Recognition of a DUF4387 protein by a nanobody

A surface that mixes oily and charged side chains poses a double problem, because a binder must cover the first without leaving the second short of water or partners. The DUF4387 domain-containing protein from Actinomycetes presented such a site, built largely from strands. Every structure and outcome here was computed: a prediction, not an assay, decided how each variant ranked.

Target sequence: MPEANTRTIGDVASLVRAKNAGPFWLTLEVFFPDSASYRAVQESGVITGTSVAELYNTPEAGVQIFNLDALHVIKISFPRPTTQGAFADRDMHSGQQSTPLAQLPLPR

Starting nanobody: QWQLVESGGGLVQAGGSLRLSCTASGFTVRDHMMAWYRQTAGNEREWVAFITEDDIIGYAKSVKGRFTISRDNAKNTVYLQMNSLKPEDTAVYYCATIDSNPERPTVRAYWGQGTPVTVSS

Backbone model:
């Protein structure tokens, strides 16, 4: 039996990006092209405090998730994992920091 | 205080064109993601297009190839050029942005008042 095609957040989003939120926080933003894709991901339960904490090795208590329904945007902020030199090269690394979220599989 | 003012809406025949403008005050459009949304009566707002601070541009499937978003930083203004308009494009069009505080994980969305567009068949 073949594995089901696994769509990811990156496959359905119009943009997944990372931005610094001050020196100690990372913010991820997921933009969706329509309300259907936004609601499908929002209602699937794949983005939670628990799943983000596991994905980024960050304390769950520090994960904040903002559902901007009118914009079809999910914004996620959390403490940066213990990373030496995080202040030095943020612009060079921000696109790579969103990759774990972009690769998060969706239920079929 | 951050404000967005849309203009350029009106009545147009199917197949025609309109150019919407969104002028910002209180912030610089170059520094923020800017987006257009639209809303028909009884429905939620739907995303139409965005342009990011890094000039990444996206369009909703229903408008791609017909609509073009652009930005004029000198005028602090974002545009939506709408060509080949269809009756289905009839809506109130809104300009929007997100204020993110880089020192804290907070978020606030800002909207203009909307500019109505009617495309007659």
């Amino acid at each position: 039996m073949p594995e089901a095609n696994t769509r990811t957040i990156g496959d359905v989003a119009s943009l997944v990006r990372a931005k610094n939120a001050g020196p100690f926080w990372l913010t991820l933003e997921v933009f969706f092209p329509d309300s259907a894709s936004y609601r499908a991901v929002q209602e699937s339960g794949v983005i939670t405090g628990t799943s983000v904490a596991e994905l980024y090795n960050t304390p769950e208590a520090g994960v904040q998730i903002f559902n901007l329904d009118a914009l079809h945007v999910i914004k996620i902020s959390f403490p940066r994992p213990t990373t030496q030199g995080a202040f030095a090269d943020r612009d060079m690394h921000s696109g790579q920091q969103s990759t774990p979220l972009a690769q998060l599989p969706l239920p079929r | 205080q951050w404000q967005l003012v849309e203009s350029g809406g009106g009545l147009v025949q199917a197949g025609g064109s309109l150019r919407l403008s969104c002028t910002a005050s209180g912030f610089t459009v170059r520094d923020h993601m800017m987006a257009w949304y639209r809303q028909t009566a009884g429905n939620e707002r739907e995303w139409v297009a965005f342009i990011t601070e890094d000039d990444i541009i996206g369009y909703a499937k229903s408008v791609k190839g017909r609509f073009t978003i652009s930005r004029d930083n000198a005028k602090n203004t974002v545009y939506l050029q709408m060509n080949s308009l269809k009756p289905e494009d009839t809506a109130v069009y809104y300009c929007a942005t997100i204020d993110s505080n880089p020192e804290r994980p907070t978020v606030r969305a800002y909207w203009g008042q909307g500019t109505p567009v009617t495309v007659s068949s």

Residues are numbered sequentially along each chain, not by an antibody scheme. At the start, the binder's CDR2 loop lay against target L15, R17 and K19, its CDR3 loop covered target F66, L68 and L71, and its framework also joined the interface. Each step altered the working design, the best variant so far.

Step 1 combined E53Y, E103T and A109F. Binder E53 had formed salt bridges with target R17 and K19, E103 had grazed target A21 and G22, and A109 had rested on target L71. When modelled, the combination appeared to impair binding. No reliable complex emerged; the lost charge pairing was a plausible cause, though not an isolated one.

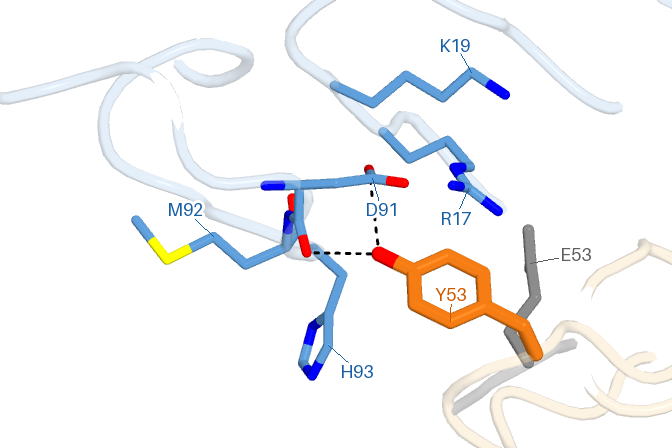
E53Y beside target R17, K19, D91, M92 and H93, with the old side chain gray, the new one orange and target residues blue. Dashes in these pictures mark polar contacts in a single prediction; some don't hold up in repeat predictions, and the text doesn't count them.

Step 2 introduced I98Q, E103N and V107W. Binder I98 had touched target L68 and L71, V107 had met target F66, L68 and K75, and E103 was peripheral. Together the changes decreased predicted affinity. The binder's placement became uncertain, perhaps because tryptophan was too large for that patch.

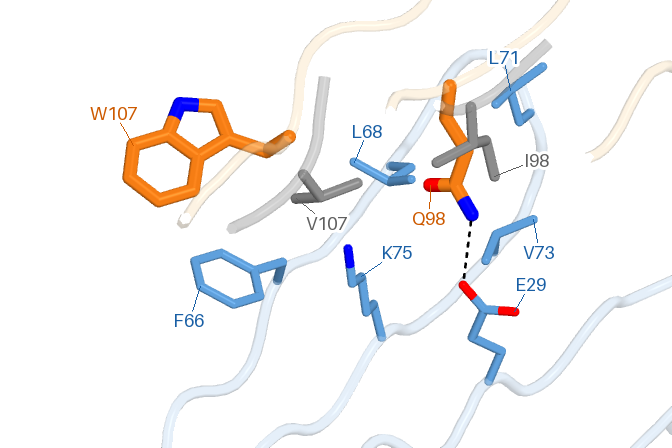
I98Q and V107W among target E29, F66, L68, L71, V73 and K75.

Step 3 paired F50L with S100R. Binder F50 had lain against target S14 and L15, while S100 had just reached target E29 and K75. With these changes, predicted affinity fell sharply, and no dependable arrangement was found. Leucine may have replaced the flat ring poorly, or arginine may have been repelled by target K75.

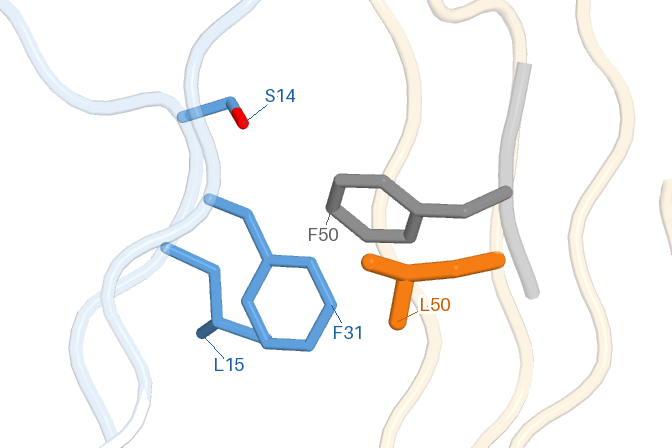
F50L with target S14, L15 and F31.

Step 4 made T52H and R104I. Binder T52 had brushed target L15 and R17, and R104 had brushed target A21. The variant's computed affinity was lower than that of the working design. It could not be placed with confidence, and such faint original contacts did not explain the loss.

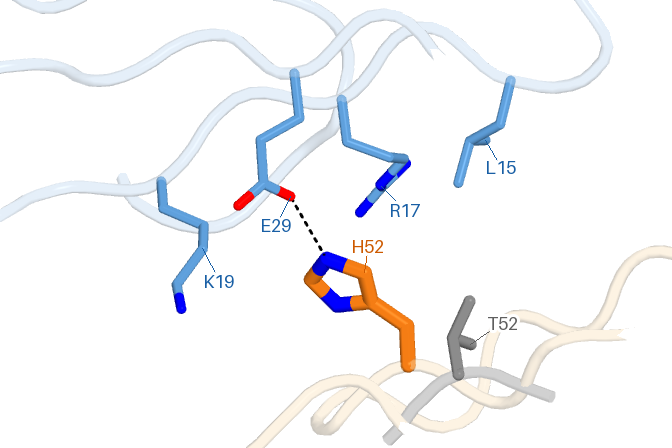
T52H near target L15, R17, K19 and E29.

Step 5 brought E53R and P102E, reversing the binder charge that faced target R17 and K19 and replacing a proline that skimmed target N20, A21 and G22. The pair was a heavy loser in predicted binding. No trustworthy geometry resulted, but an arginine facing positive side chains suggested repulsion.

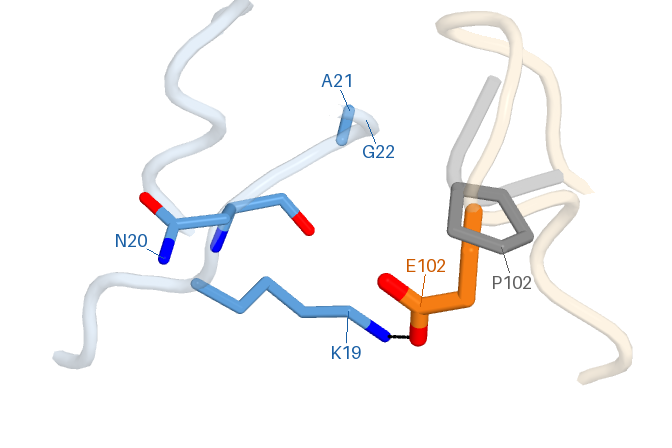
P102E beside target K19, N20, A21 and G22.

Step 6 joined F50S to T52I, where the binder's ring had covered target S14 and L15 and its threonine had lightly met target L15 and R17. In the model, these changes appeared to weaken binding. The complex was poorly defined, possibly because serine supplied little of the ring's nonpolar surface.

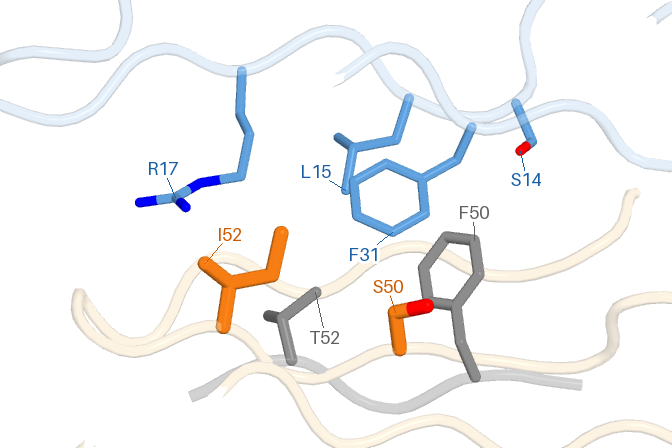
T52I and F50S with target S14, L15, R17 and F31.

Step 7 comprised A96I, S100E and E103Y. The old binder residues had made only glancing contact: A96 with target L71, S100 with target E29 and K75, and E103 with target A21 and G22. The changes did not appreciably alter predicted affinity and were not kept. I96 now pressed on target L71, Y103 lay on target W25, and E100 formed salt bridges with target K19 and K75. E100 also approached target E29, whose like charge may have offset those additions.

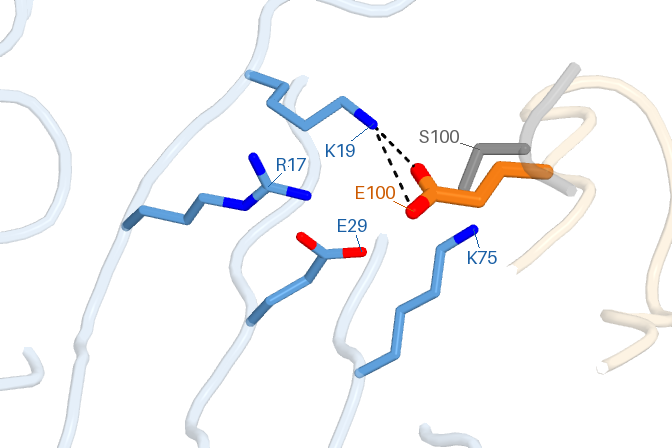
S100E among target R17, K19, E29 and K75.

Step 8 was E53V alone, replacing the binder's partner for target R17 and K19. With valine there, predicted affinity fell steeply, and no reliable pose remained. This isolated change implied that the carboxylate mattered, since valine cannot pair with either positive group.

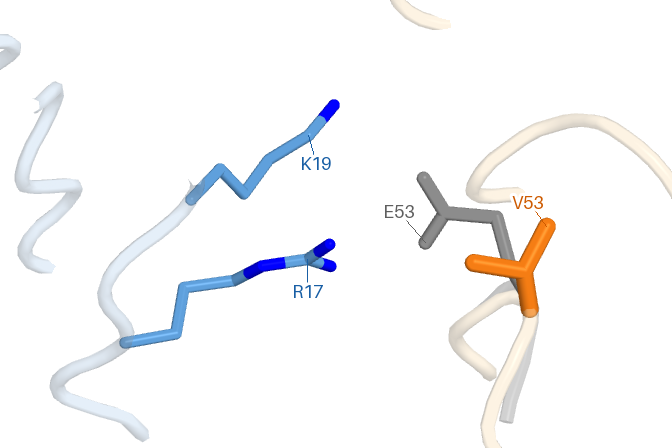
E53V facing target R17 and K19.

Step 9 combined T52M, E53Y and I56K. Binder T52 had grazed target L15 and R17, E53 had paired with target R17 and K19, and I56 had leaned on target L15. Computed affinity was far lower than that of the working design. The binding mode was unresolved, plausibly because an acid had been removed and a base added near a positive patch.

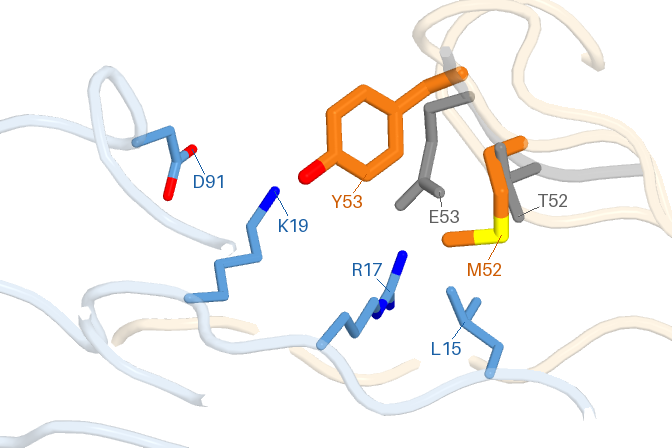
T52M and E53Y near target L15, R17, K19 and D91.

Step 10 introduced T52D, I56R and E103D. Binder I56 had rested on target L15, whereas T52 had only skirted target L15 and R17, and E103 target A21 and G22. The set was about neutral for predicted binding and was left behind. D52 faintly touched target R17, R56 brushed target L15, R17 and G95, and D103 had no lasting contact. Close packing at binder position 56 therefore seemed dispensable in this combination.

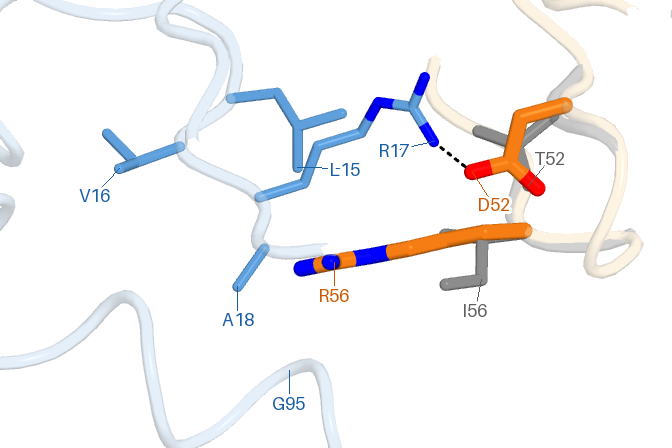
I56R and T52D with target L15, V16, R17, A18 and G95, the old binder laid onto the new pose.

Step 11 made I98E, at a binder position that had contacted target L68 and L71. When modelled, it appeared to leave binding essentially unaffected, and isoleucine stayed. The glutamate formed a salt bridge with target K75 but sat close to target E29. The new attraction probably just balanced that repulsion and the lost packing.

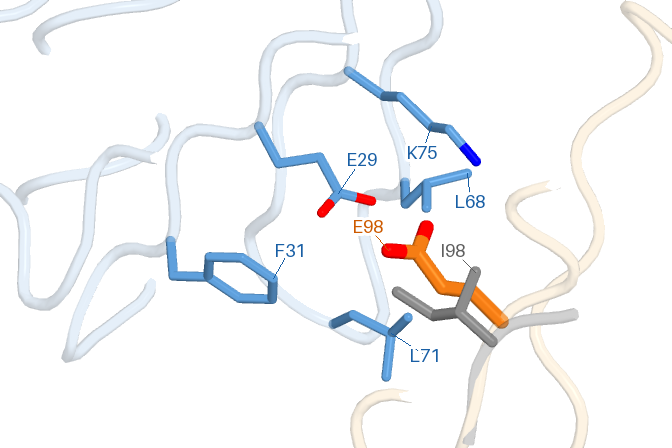
I98E among target E29, F31, L68, L71 and K75.

Step 12 brought E53Q, S100R and V107A. Binder E53 had bridged target R17 and K19, S100 had bordered target E29 and K75, and V107 had covered target F66, L68 and K75. The changes greatly decreased predicted affinity and left no credible complex. Neutralizing an acid while adding arginine probably suited this lysine- and arginine-bearing surface poorly, although the effects could not be separated.

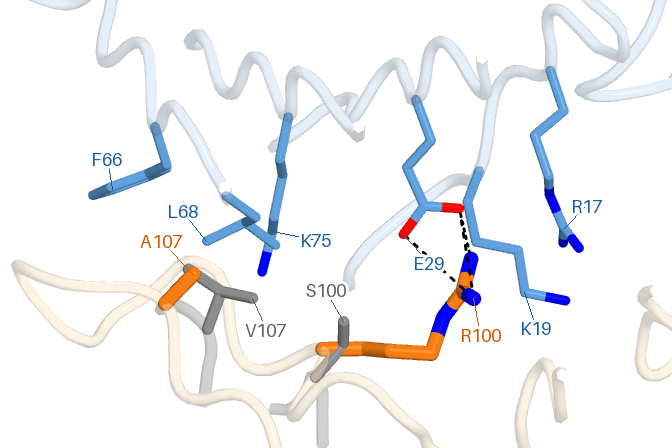
S100R and V107A with target R17, K19, E29, F66, L68 and K75.

Step 13, still made on the starting sequence, combined P102T, V107A and A109V. Binder P102 had skimmed target N20, A21 and G22, V107 had met target F66, L68 and K75, and A109 had touched target L71. Predicted affinity rose markedly, and this variant became the working design. A107 retained contact with target F66, V109 reached both target L68 and L71, and T102 only grazed target A21 and G22. Moving bulk from position 107 to 109 may have seated the loop better, but no change could be credited alone.

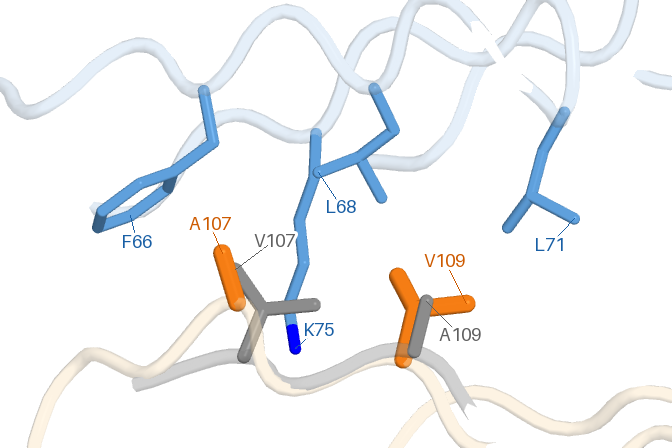
V107A and A109V against target F66, L68, L71 and K75.

Step 14 paired E53D with P105N. Binder E53 still engaged target R17 and K19, and P105 by then lay against target W25, Q64, F66 and S77. The variant's computed affinity was higher, and both changes were carried forward. D53 kept the salt bridges, while N105 contacted only target Q64. Elsewhere, binder D54 gained a salt bridge to target R17, S100 settled on target K75, and T102 met target W25. Binder E44 lost its salt bridge to target R39, and T106 its backbone hydrogen bond to target K75. These scattered effects suggested that the interface had shifted as a whole.

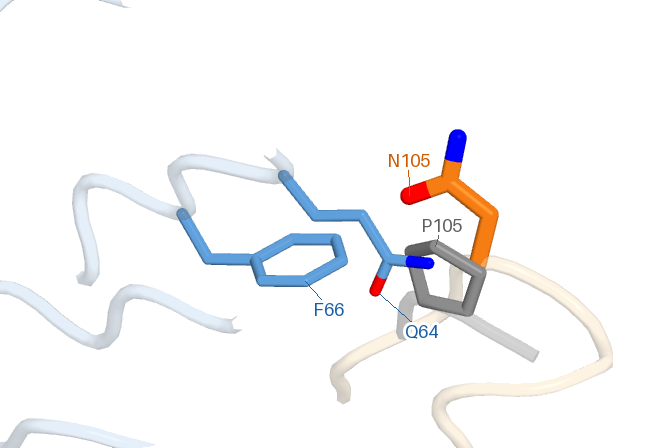
P105N beside target Q64 and F66, the old binder laid onto the new pose.

Step 15 was D54Y, replacing the binder aspartate newly paired with target R17. It lost by a wide margin in predicted binding. The tyrosine found no stable contact with the target. The salt bridge was gone, but difficulty accommodating a large ring may have mattered more.

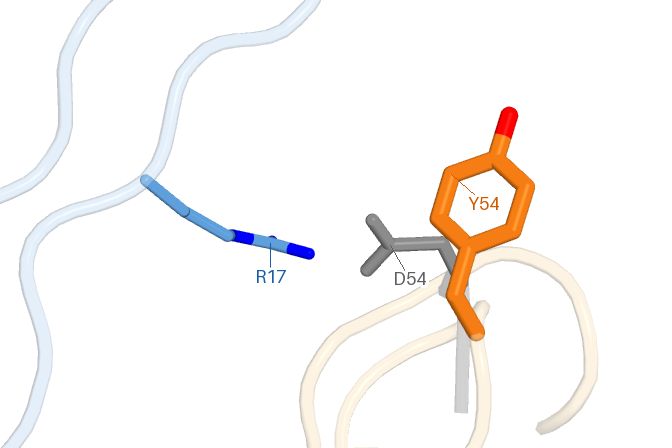
D54Y near target R17.

Step 16 introduced M33Y, F50Y and D54Q. Binder M33 had touched target F31, F50 had covered target L15 and F31, and D54 had paired with target R17. In the model, the set appeared to impair binding severely. Y33 still met target F31, Y50 kept only target L15, and Q54 merely brushed target R17, A18 and K19. The tyrosines may have crowded each other around target F31, though a cost from glutamine could not be excluded.

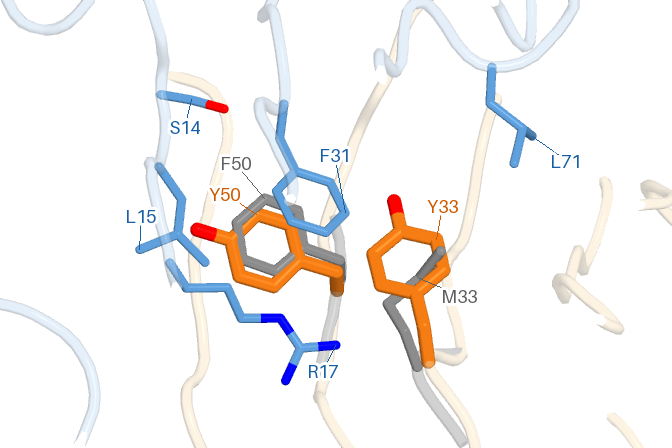
F50Y and M33Y with target S14, L15, R17, F31 and L71.

Step 17 made T102P, restoring the starting residue. The binder's threonine had rested on target W25 and made a backbone hydrogen bond to target Q64. The change increased predicted affinity and entered the working design. Proline preserved that bond and fitted against target A21, W25 and S77. Binder E103 gained a hydrogen bond to target W25, I98 reached target K75, and E44 recovered its salt bridge to target R39. The ring probably added packing and steadied the loop, which suggested that step 13 had owed its gain to the other changes.

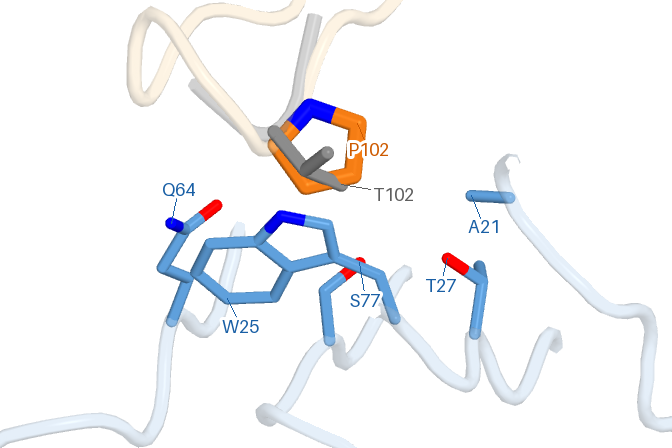
T102P among target A21, W25, T27, Q64 and S77.

Step 18 was D54S, again replacing the binder acid paired with target R17. Predicted affinity stayed about where it was, and aspartate was retained. Serine scarcely reached target R17, so this salt bridge seemed dispensable, and size became the likelier explanation for the result with tyrosine.

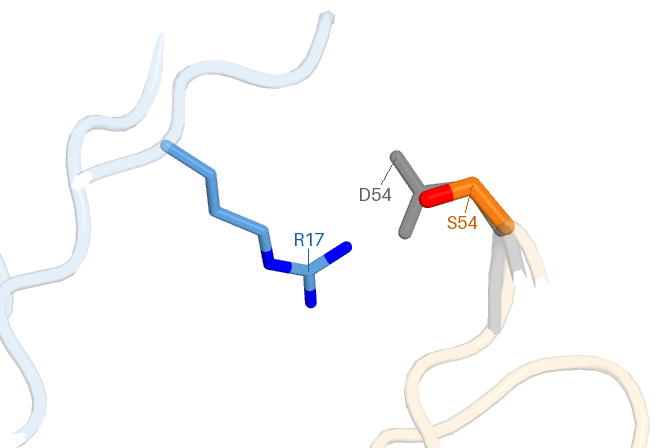
D54S near target R17.

The best design overall came from step 17. It differed from the start by E53D, P105N, V107A and A109V, ranked far higher in predicted binding, and had a confidently modelled interface.

Final sequence: QWQLVESGGGLVQAGGSLRLSCTASGFTVRDHMMAWYRQTAGNEREWVAFITDDDIIGYAKSVKGRFTISRDNAKNTVYLQMNSLKPEDTAVYYCATIDSNPERNTARVYWGQGTPVTVSS

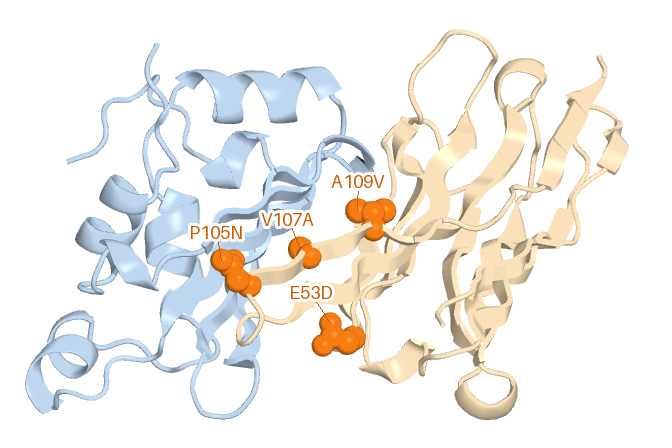
The whole final complex, with the target pale blue, the binder pale orange and the side chains that differ from the start as orange spheres.

The predictions most clearly favored an acid at binder position 53, facing target R17 and K19. On the hydrophobic patch they favored, in combination, a small A107 against target F66 and a branched V109 against target L68 and L71. They preferred proline to threonine at binder position 102, beside target W25, while N105, next to target Q64, was favored only in company with D53. Around these positions, binder M33 and F50 covered target F31, framework Y37 and W111 held target L71, W47 lay on target S14 and P33, and E44 paired with target R39.

The predictions disfavored every variant that lost the acid at binder position 53, as well as tyrosine at 54. Replacing F50, or placing arginine at 100 or tryptophan at 107, also accompanied losses, though always alongside other changes. Serine at 54 and glutamate at 98 were tolerated, but new salt bridges to target K75 brought no net predicted gain when the added acid also lay near target E29.